# Replacements in a minibinder against an actinomycete polyketide cyclase / dehydrase

The target was a protein annotated as polyketide cyclase / dehydrase and lipid transport, from Actinomycetes, possibly a single domain of it.

Target sequence: MAHAENEVSINRPANDVYAFLADGLNNKLWRPGVKNVALASGEAGNKGAVYSQTMAGPGGRTIAGDYEITAAEPGKRLDFQVIAGPARPTGSFTLNEADGGTTVRFALDLQPKGFMKLMGSMITKTMESEVGQLGQLKSVLEAQSV

Starting minibinder: DERRKKIRKEMKKLKKQKRKPKKMLKKAKKALKENENNKDYADELRDMIELIYYMLWNILYRMKELRRERDQ

Predicted starting complex, target first:
């Protein structure tokens, strides 16, 4: 099992942070690798919602990255499963409100299969880069006016 | 200064980190050309190549951000 996680403190209420994360259309604002995203089925931001998503590759390439929301607990937890593309990790956002701000923990988990078993450290480093994108989330949310 | 030294060190790490994925990409592409008629294996190689592209994009993006940070 490959695992990476990160956390940041954001000077915004948990409900605001949650609402931003739950809306998959916002992924383009804070995840630099997302090229396109749209609601494909289900209710936006709810458990069972599927977002079609394409990720950037070198030289203008696109890579599938569709995902399904698997848990949606407003202001507290948002989980997803990547359902398309070459690697299909699970992800979890956990929100804890304190002192008017929110600590966001982002964790990714991937069970390496087949060829991925030979790529363990490379996969882990890529996942660490992805959870590091929480820094962009903090910047975007803290730049928004109340 | 300390800021530039940190950026230079991280850039060196990223350049080093690119080497293995680039080597694996070359091997996977060669193997795909040689095995196009083996459907299951060719599909595995295509998935591997796509994952390596994603890894390389992430490294290249991080390097781009470091250059921007350096030039501030």
């Amino acid at each position: 099992m490959a695992h990476a996680e990160n956390e940041v403190s954001i000077n915004r209420p948990a409900n605001d942070v949650y609402a931003f994360l739950a809306d998959g259309l916002n992924n383009k604002l804070w995840r630099p690798g997302v090229k396109n995203v749209a609601l494909a089925s289900g209710e936006a931001g709810n458990k069972g919602a599927v977002y079609s998503q394409t990720m950037a590759g070198p030289g203008g390439r696109t890579i599938a990255g569709d995902y399904e929301i698997t848990a949606a607990e407003p202001g507290k937890r948002l989980d997803f499963q990547v359902i398309a593309g070459p690697a299909r990790p699970t992800g979890s956002f956990t929100l804890n409100e304190a002192d008017g701000g929110t600590t966001v923990r982002f964790a990714l988990d991937l069970q390496p299969k087949g060829f991925m078993k030979l790529m363990g450290s490379m996969i882990t480093k890529t996942m660490e880069s992805e959870v590091g994108q929480l820094g962009q989330l903090k910047s975007v949310l803290e730049a928004q006016s109340v | 200064d300390e800021r530039r030294k940190k950026i230079r060190k991280e850039m060196k790490k990223l350049k080093k980190q690119k080497r293995k994925p680039k080597k694996m990409l070359k091997k996977a592409k060669k193997a795909l050309k040689e095995n196009e008629n083996n459907k299951d294996y060719a599909d595995e190689l295509r998935d591997m190549i796509e994952l390596i592209y994603y890894m390389l994009w992430n490294i290249l993006y991080r390097m781009k951000e470091l250059r921007r940070e350096r030039d501030q």

All structures and changes in binding described here were computed, and none was measured.

## Trial 1

P21I, Y54H and M55Y together gave a poorer predicted binder than the starting design. In the binder's second helix, Tyr54 had lain against target Met55, Ile63 and Thr126 and hydrogen-bonded to Glu130. The shorter His54 retained only Thr126, a plausible cause of the decline. Binder Tyr55 kept the methionine's partners, while Ile21 in the first helix drew away from target Met122.

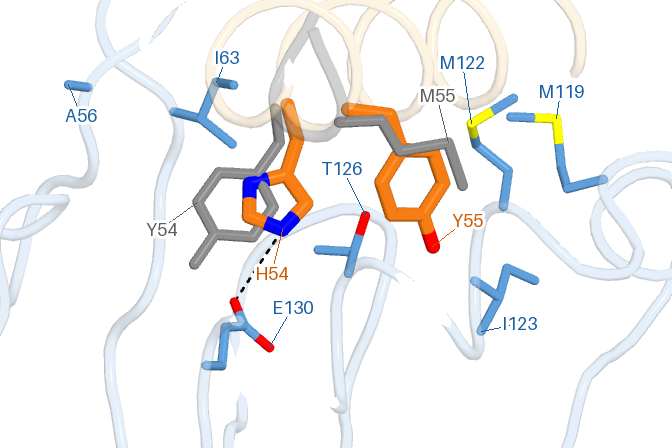
M55Y and Y54H near target Ile63, Met122, Thr126 and Glu130, with old side chains gray, new ones orange and target residues blue. In every panel, a dashed line is a polar contact in that particular model; the description keeps to bonds found in a majority of the models.

## Trial 2

The replacements M24E, L51A and Y61N were predicted to be damaging. Binder Ala51 no longer reached target Met116 or Met119, Glu24 gave up close contact with target Met119 and Met122, and Asn61 only grazed target Pro32. Each exchange left less nonpolar surface against hydrophobic partners, which probably explains the result.

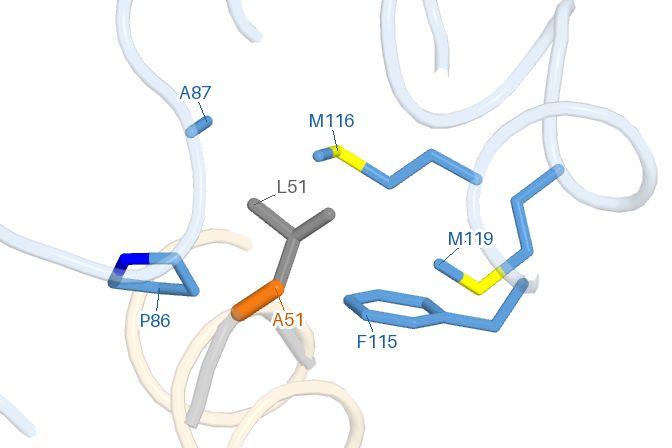
L51A with target Pro86, Phe115, Met116 and Met119.

## Trial 3

Combining Q17M, E44R and L56P produced a much poorer predicted binder. No reliable complex emerged, so new contacts could not be assigned. In the parent, Gln17 had rested on target Lys125, while Glu44 and Leu56 were peripheral. Proline lacks a backbone amide hydrogen and may have distorted the binder's second helix at position 56.

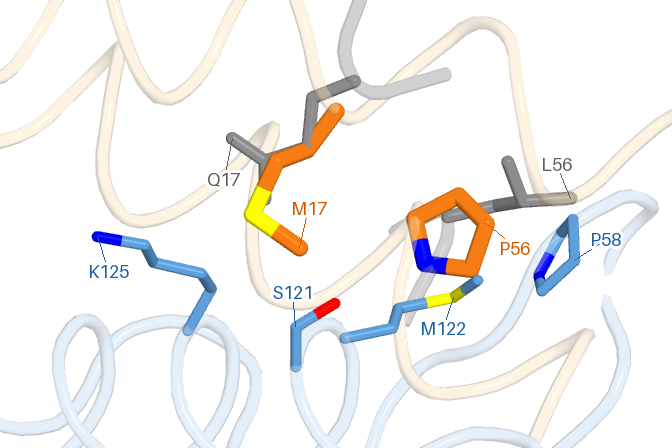
Q17M and L56P with target Pro58, Met122 and Lys125.

## Trial 4

E44D, Y53I and Y54N were predicted to be severely damaging. Binder Asn54 kept only target Ile63, losing the tyrosine's other packing and its bond to Glu130. Ile53 still met target Pro58 and Arg61 but could not hydrogen-bond to the arginine, and Asp44 remained marginal. Both tyrosines had combined a broad ring with a polar tip, which the smaller residues presumably could not imitate.

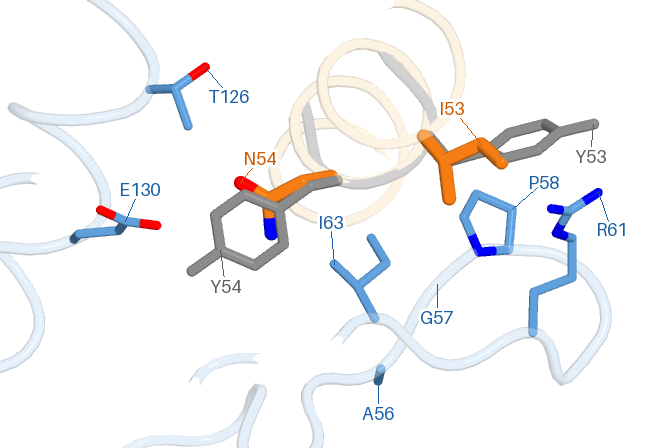
Y54N and Y53I with target Pro58, Arg61, Ile63 and Glu130.

## Trial 5

With Y53Q, L56K and N58Q, the design was a poorer predicted binder. Binder Gln58 gained packing on target Thr126 and a hydrogen bond to Glu130, whereas Gln53 lost the bond to target Arg61. Lys56, like the leucine, only brushed target Pro58. The new polar contact apparently did not repay the other changes.

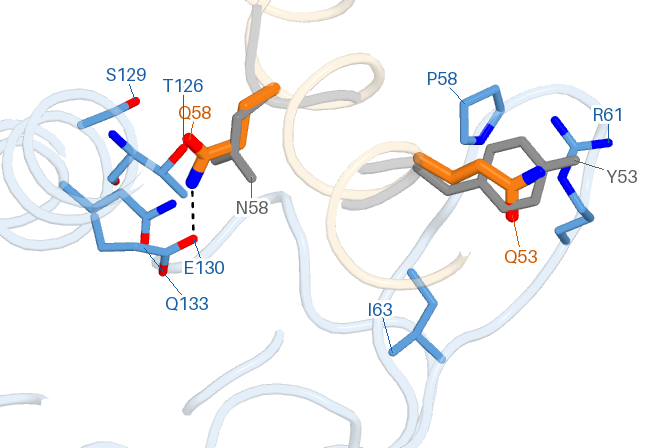
Y53Q and N58Q with target Pro58, Arg61, Thr126 and Glu130.

## Trial 6

The set E44Q, M48H and I52M was predicted to be damaging. Binder His48 added target Met119 to its contact with Phe115, Met52 stayed on Met119, and Gln44 remained peripheral. Binder Asp47 and Leu51, however, lost contact with Phe115. A polar imidazole may have suited this oily patch less well than methionine.

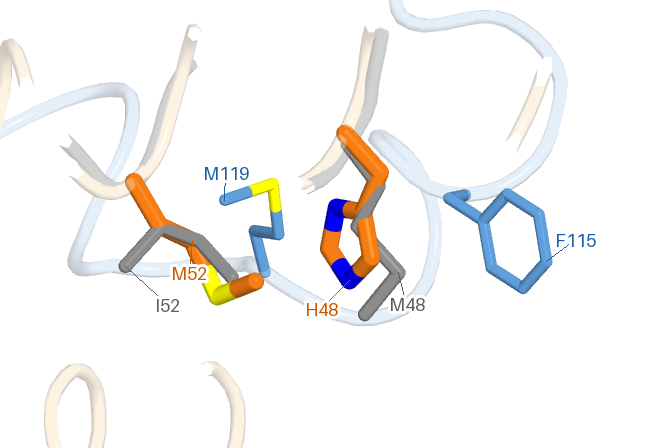
M48H and I52M with target Phe115 and Met119.

## Trial 7

L45F, E50L and N58V were predicted to be advantageous, and the variant became the parent. Binder Phe45 reached target Phe115, which the leucine had not steadily touched, and Tyr41 joined it as Asp47 and Leu51 moved off. Leu50 kept target Pro86 but not Ile63, and Val58 stayed peripheral. Binder Lys20 gained a hydrogen bond to target Ser121, and Lys29 no longer lay near the like charge of target Arg61. Aromatic packing and removal of a carboxylate from a nonpolar surface may both have helped, but neither was tested alone.

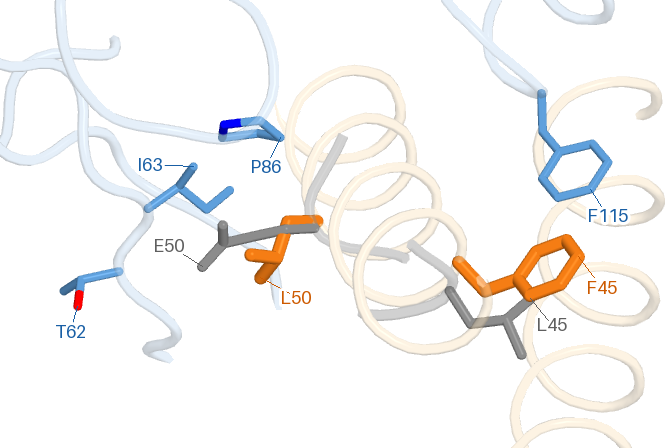
E50L and L45F with target Ile63, Pro86 and Phe115.

## Trial 8

Introducing Q17L, A28V and N37P made the new parent a poorer predicted binder. Binder Leu17 packed more closely on target Lys125 than the glutamine had, and neither Val28 nor Pro37, in the connecting loop, made steady target contact. The contacts did not account for the decline.

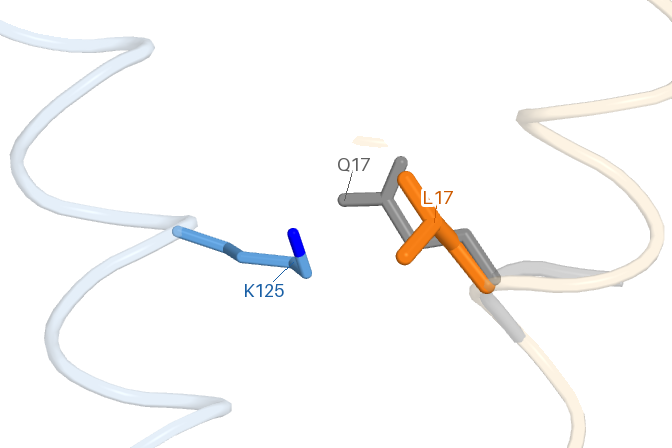
Q17L with target Lys125.

## Trial 9

P21K, Y41V and Y53E were predicted to be damaging. Binder Glu53 formed a salt bridge with target Arg61 in place of the tyrosine's packing against it, and Lys21 kept target Met122. Val41 lost target Phe115, and binder Lys20 lost Ser121 and Met122. The ion pair seemingly could not offset these losses.

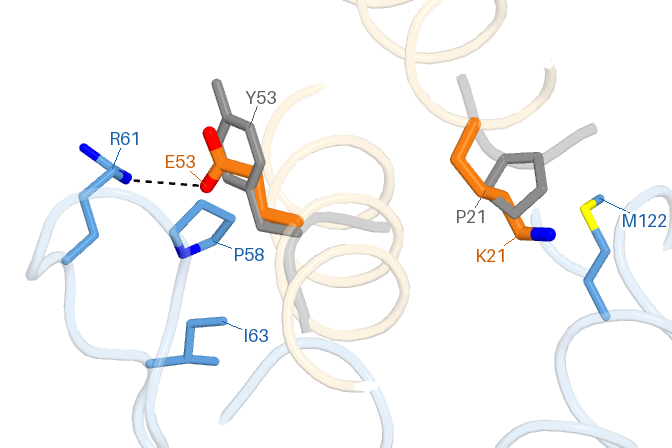
Y53E and P21K with target Pro58, Arg61 and Met122.

## Trial 10

The alanine replacements K20A, I59A and L66A yielded a poorer predicted binder. Binder Ala20 kept target Met122 but could not hydrogen-bond to Ser121, and binder Tyr41 and Glu44 lost interactions with target Phe115. Ile59 and Leu66 had made no steady target contact, so any cost of trimming them may have arisen within the binder's fold.

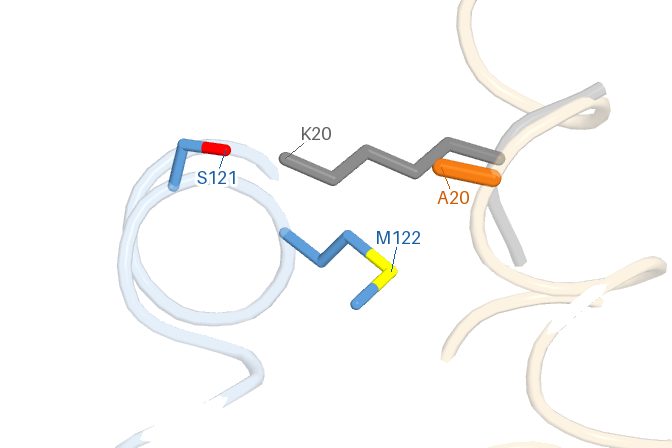
K20A with target Ser121 and Met122.

## Trial 11

L51N, Y53H and Y54E together were predicted to be severely damaging. The complex could not be modelled with confidence. In the parent, Leu51 had sat among target Pro86, Ala87, Met116, Met119 and Ile123, an unlikely setting for an amide. Glu54 would also have put a negative charge near target Glu130, the tyrosine's hydrogen-bond partner.

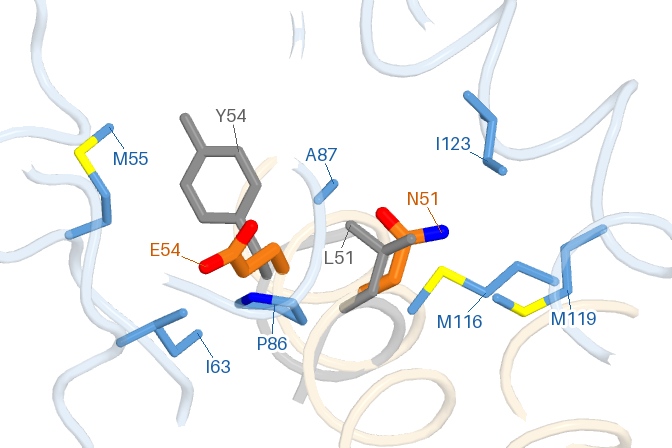
Y54E and L51N laid onto the parent's pose, with target Ile63, Pro86, Met119 and Ile123.

## Trial 12

The variant carrying Q17H, I52K and Y54H was a much poorer predicted binder. Its placement on the target was uncertain. Binder Lys52 introduced a charge where isoleucine had covered target Met119, and His54 again removed the hydroxyl that had bonded to target Glu130. Either could have been costly, whereas Gln17 had made only a glancing contact.

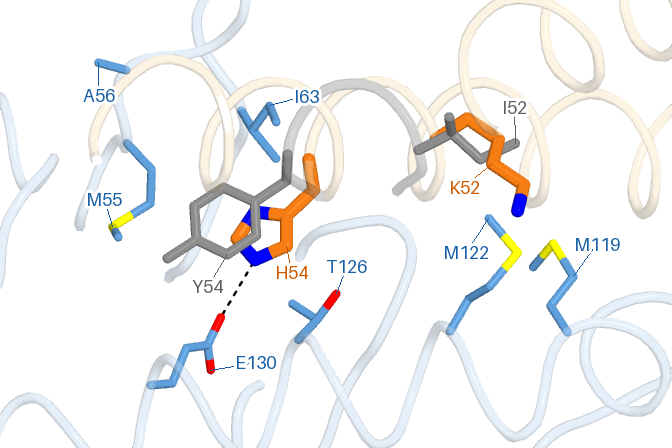
Y54H and I52K with target Ile63, Met119, Thr126 and Glu130.

## Trial 13

K20S, E44D and L51F were predicted to be strongly damaging. Binder Phe51 retained the leucine's partners, but binder Met55 lost target Ile123, perhaps displaced by the larger ring. The shorter Asp44 lost the glutamate's hydrogen bond to the backbone of target Phe115, Tyr41 left that residue, and Ser20 made no bond to target Ser121.

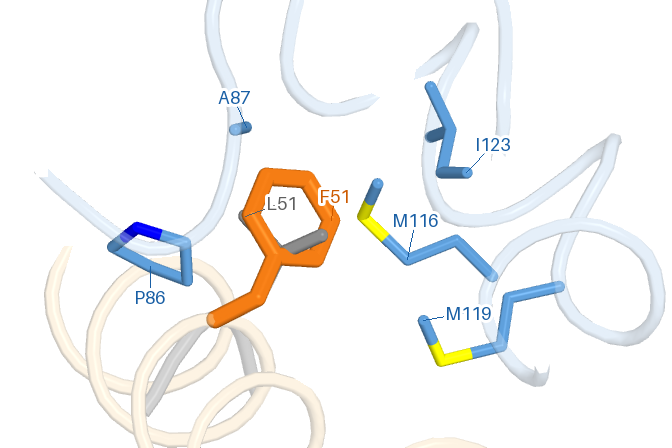
L51F with target Pro86, Ala87, Met116, Met119 and Ile123.

## Trial 14

A much poorer predicted binder resulted from E44K, L50F and Y61V. Binder Lys44 lost the backbone bond to target Phe115 and most of its packing there, while Val61 still met target Pro32. Phe50 lay on target Arg61 and Ile63 instead of Pro86, and binder Leu51 lost Pro86 and Ala87, suggesting that the added bulk had unseated this part of the helix.

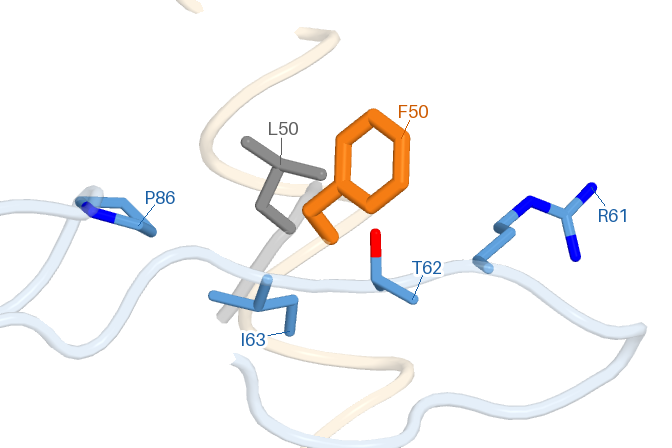
L50F with target Arg61, Ile63 and Pro86.

## Trial 15

K20E, L51H and I52M were predicted to be highly damaging. Binder His51 exchanged target Met119 for Phe115 and placed a polar ring in a hydrophobic pocket, a probable penalty. Glu20 lost the bond to target Ser121. Met52 kept target Met119, but binder Met48 did not.

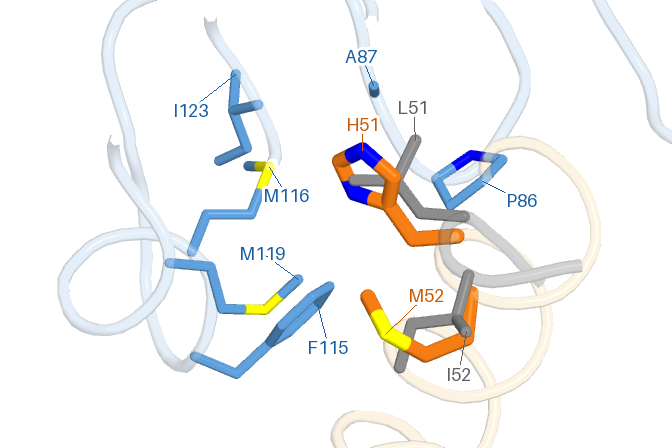
L51H and I52M with target Pro86, Phe115, Met119 and Ile123.

## Trial 16

Y41R, L56I and W57S were predicted to be tolerated, with little net change, and the parent was retained. Binder Trp57 had covered target Pro32, Gly33 and Ala56 to Pro58, whereas Ser57 simply hydrogen-bonded to the Ala56 backbone. Ile56 closed on Pro58. Binder Arg41, Glu44 and Phe45 lost target Phe115, while Asp47 and Leu51 regained it. These gains may have compensated for the missing rings.

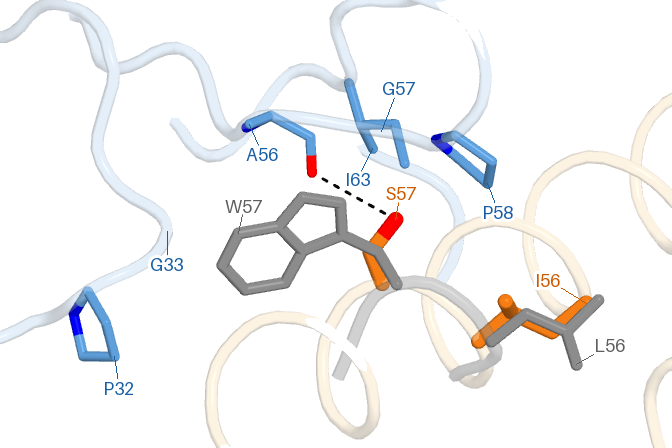
W57S and L56I with target Pro32, Gly33, Ala56, Gly57 and Pro58.

## Trial 17

P21E, K26R and R62D gave a better predicted binder and were kept. Binder Asp62 hydrogen-bonded to target Ser129, where the arginine had made no steady contact, and Val58 settled onto target Thr126. Glu21 kept target Met122 and Arg26 stayed off the interface, while Lys20 lost its target contacts. The new bond may have contributed, as may removal of proline from the first helix, although earlier variants with Ile21 or Lys21 had fared worse.

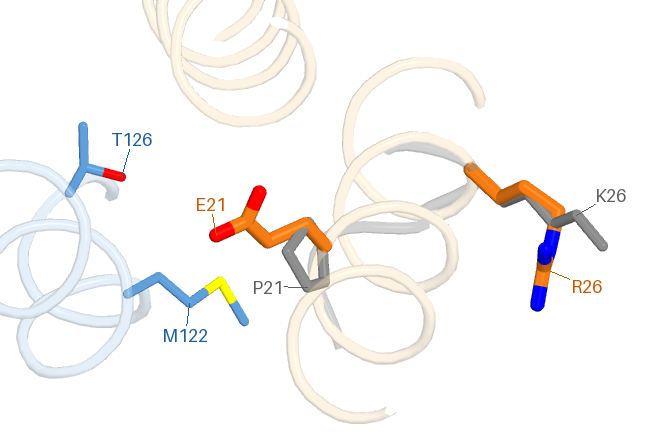
P21E and K26R with target Met122 and Thr126.

## Final design and the target's preferences

The best design came from trial 17 and carried P21E, K26R, L45F, E50L, N58V and R62D. It was a far better predicted binder than the starting design, with a confidently modelled interface.

Final minibinder: DERRKKIRKEMKKLKKQKRKEKKMLRKAKKALKENENNKDYADEFRDMILLIYYMLWVILYDMKELRRERDQ

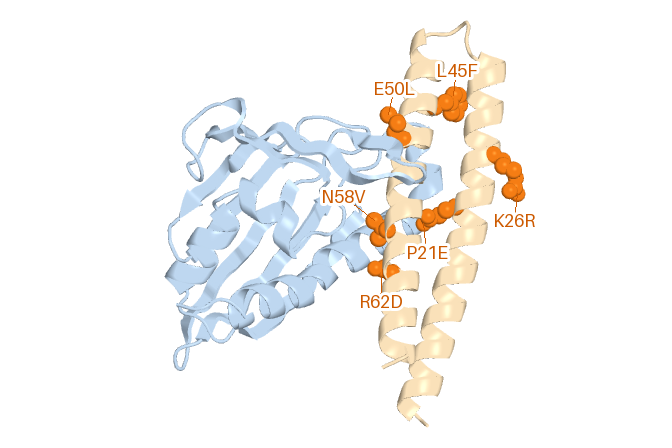
The final complex, with the target pale blue, the binder pale orange and side chains differing from the start as orange spheres.

Because replacements were made in groups, preferences at single positions were inferred. The predictions favored a largely hydrophobic face on the binder's second helix. Leu51 occupied the pocket lined by target Pro86, Ala87, Met116, Met119 and Ile123, and every variant with a smaller, aromatic or polar residue there fared worse. Binder Met24, Met48, Ile52 and Met55 covered the adjoining methionine-rich target helix. Leucine at binder position 50 met target Pro86, and Phe45 and Glu44 engaged target Phe115.

The predictions also favored tyrosine at binder position 54, reaching target Glu130, and at 53, against target Pro58 and Arg61. At the edge, binder Val58 and Asp62 met target Thr126 and Ser129, while Trp57 appeared replaceable in at least one combination. The changes to avoid, on these predictions, were polar or charged residues at binder positions 48, 51 and 52, aromatic bulk at 50 or 51, proline at 56, and loss of Glu44, Tyr53 or Tyr54.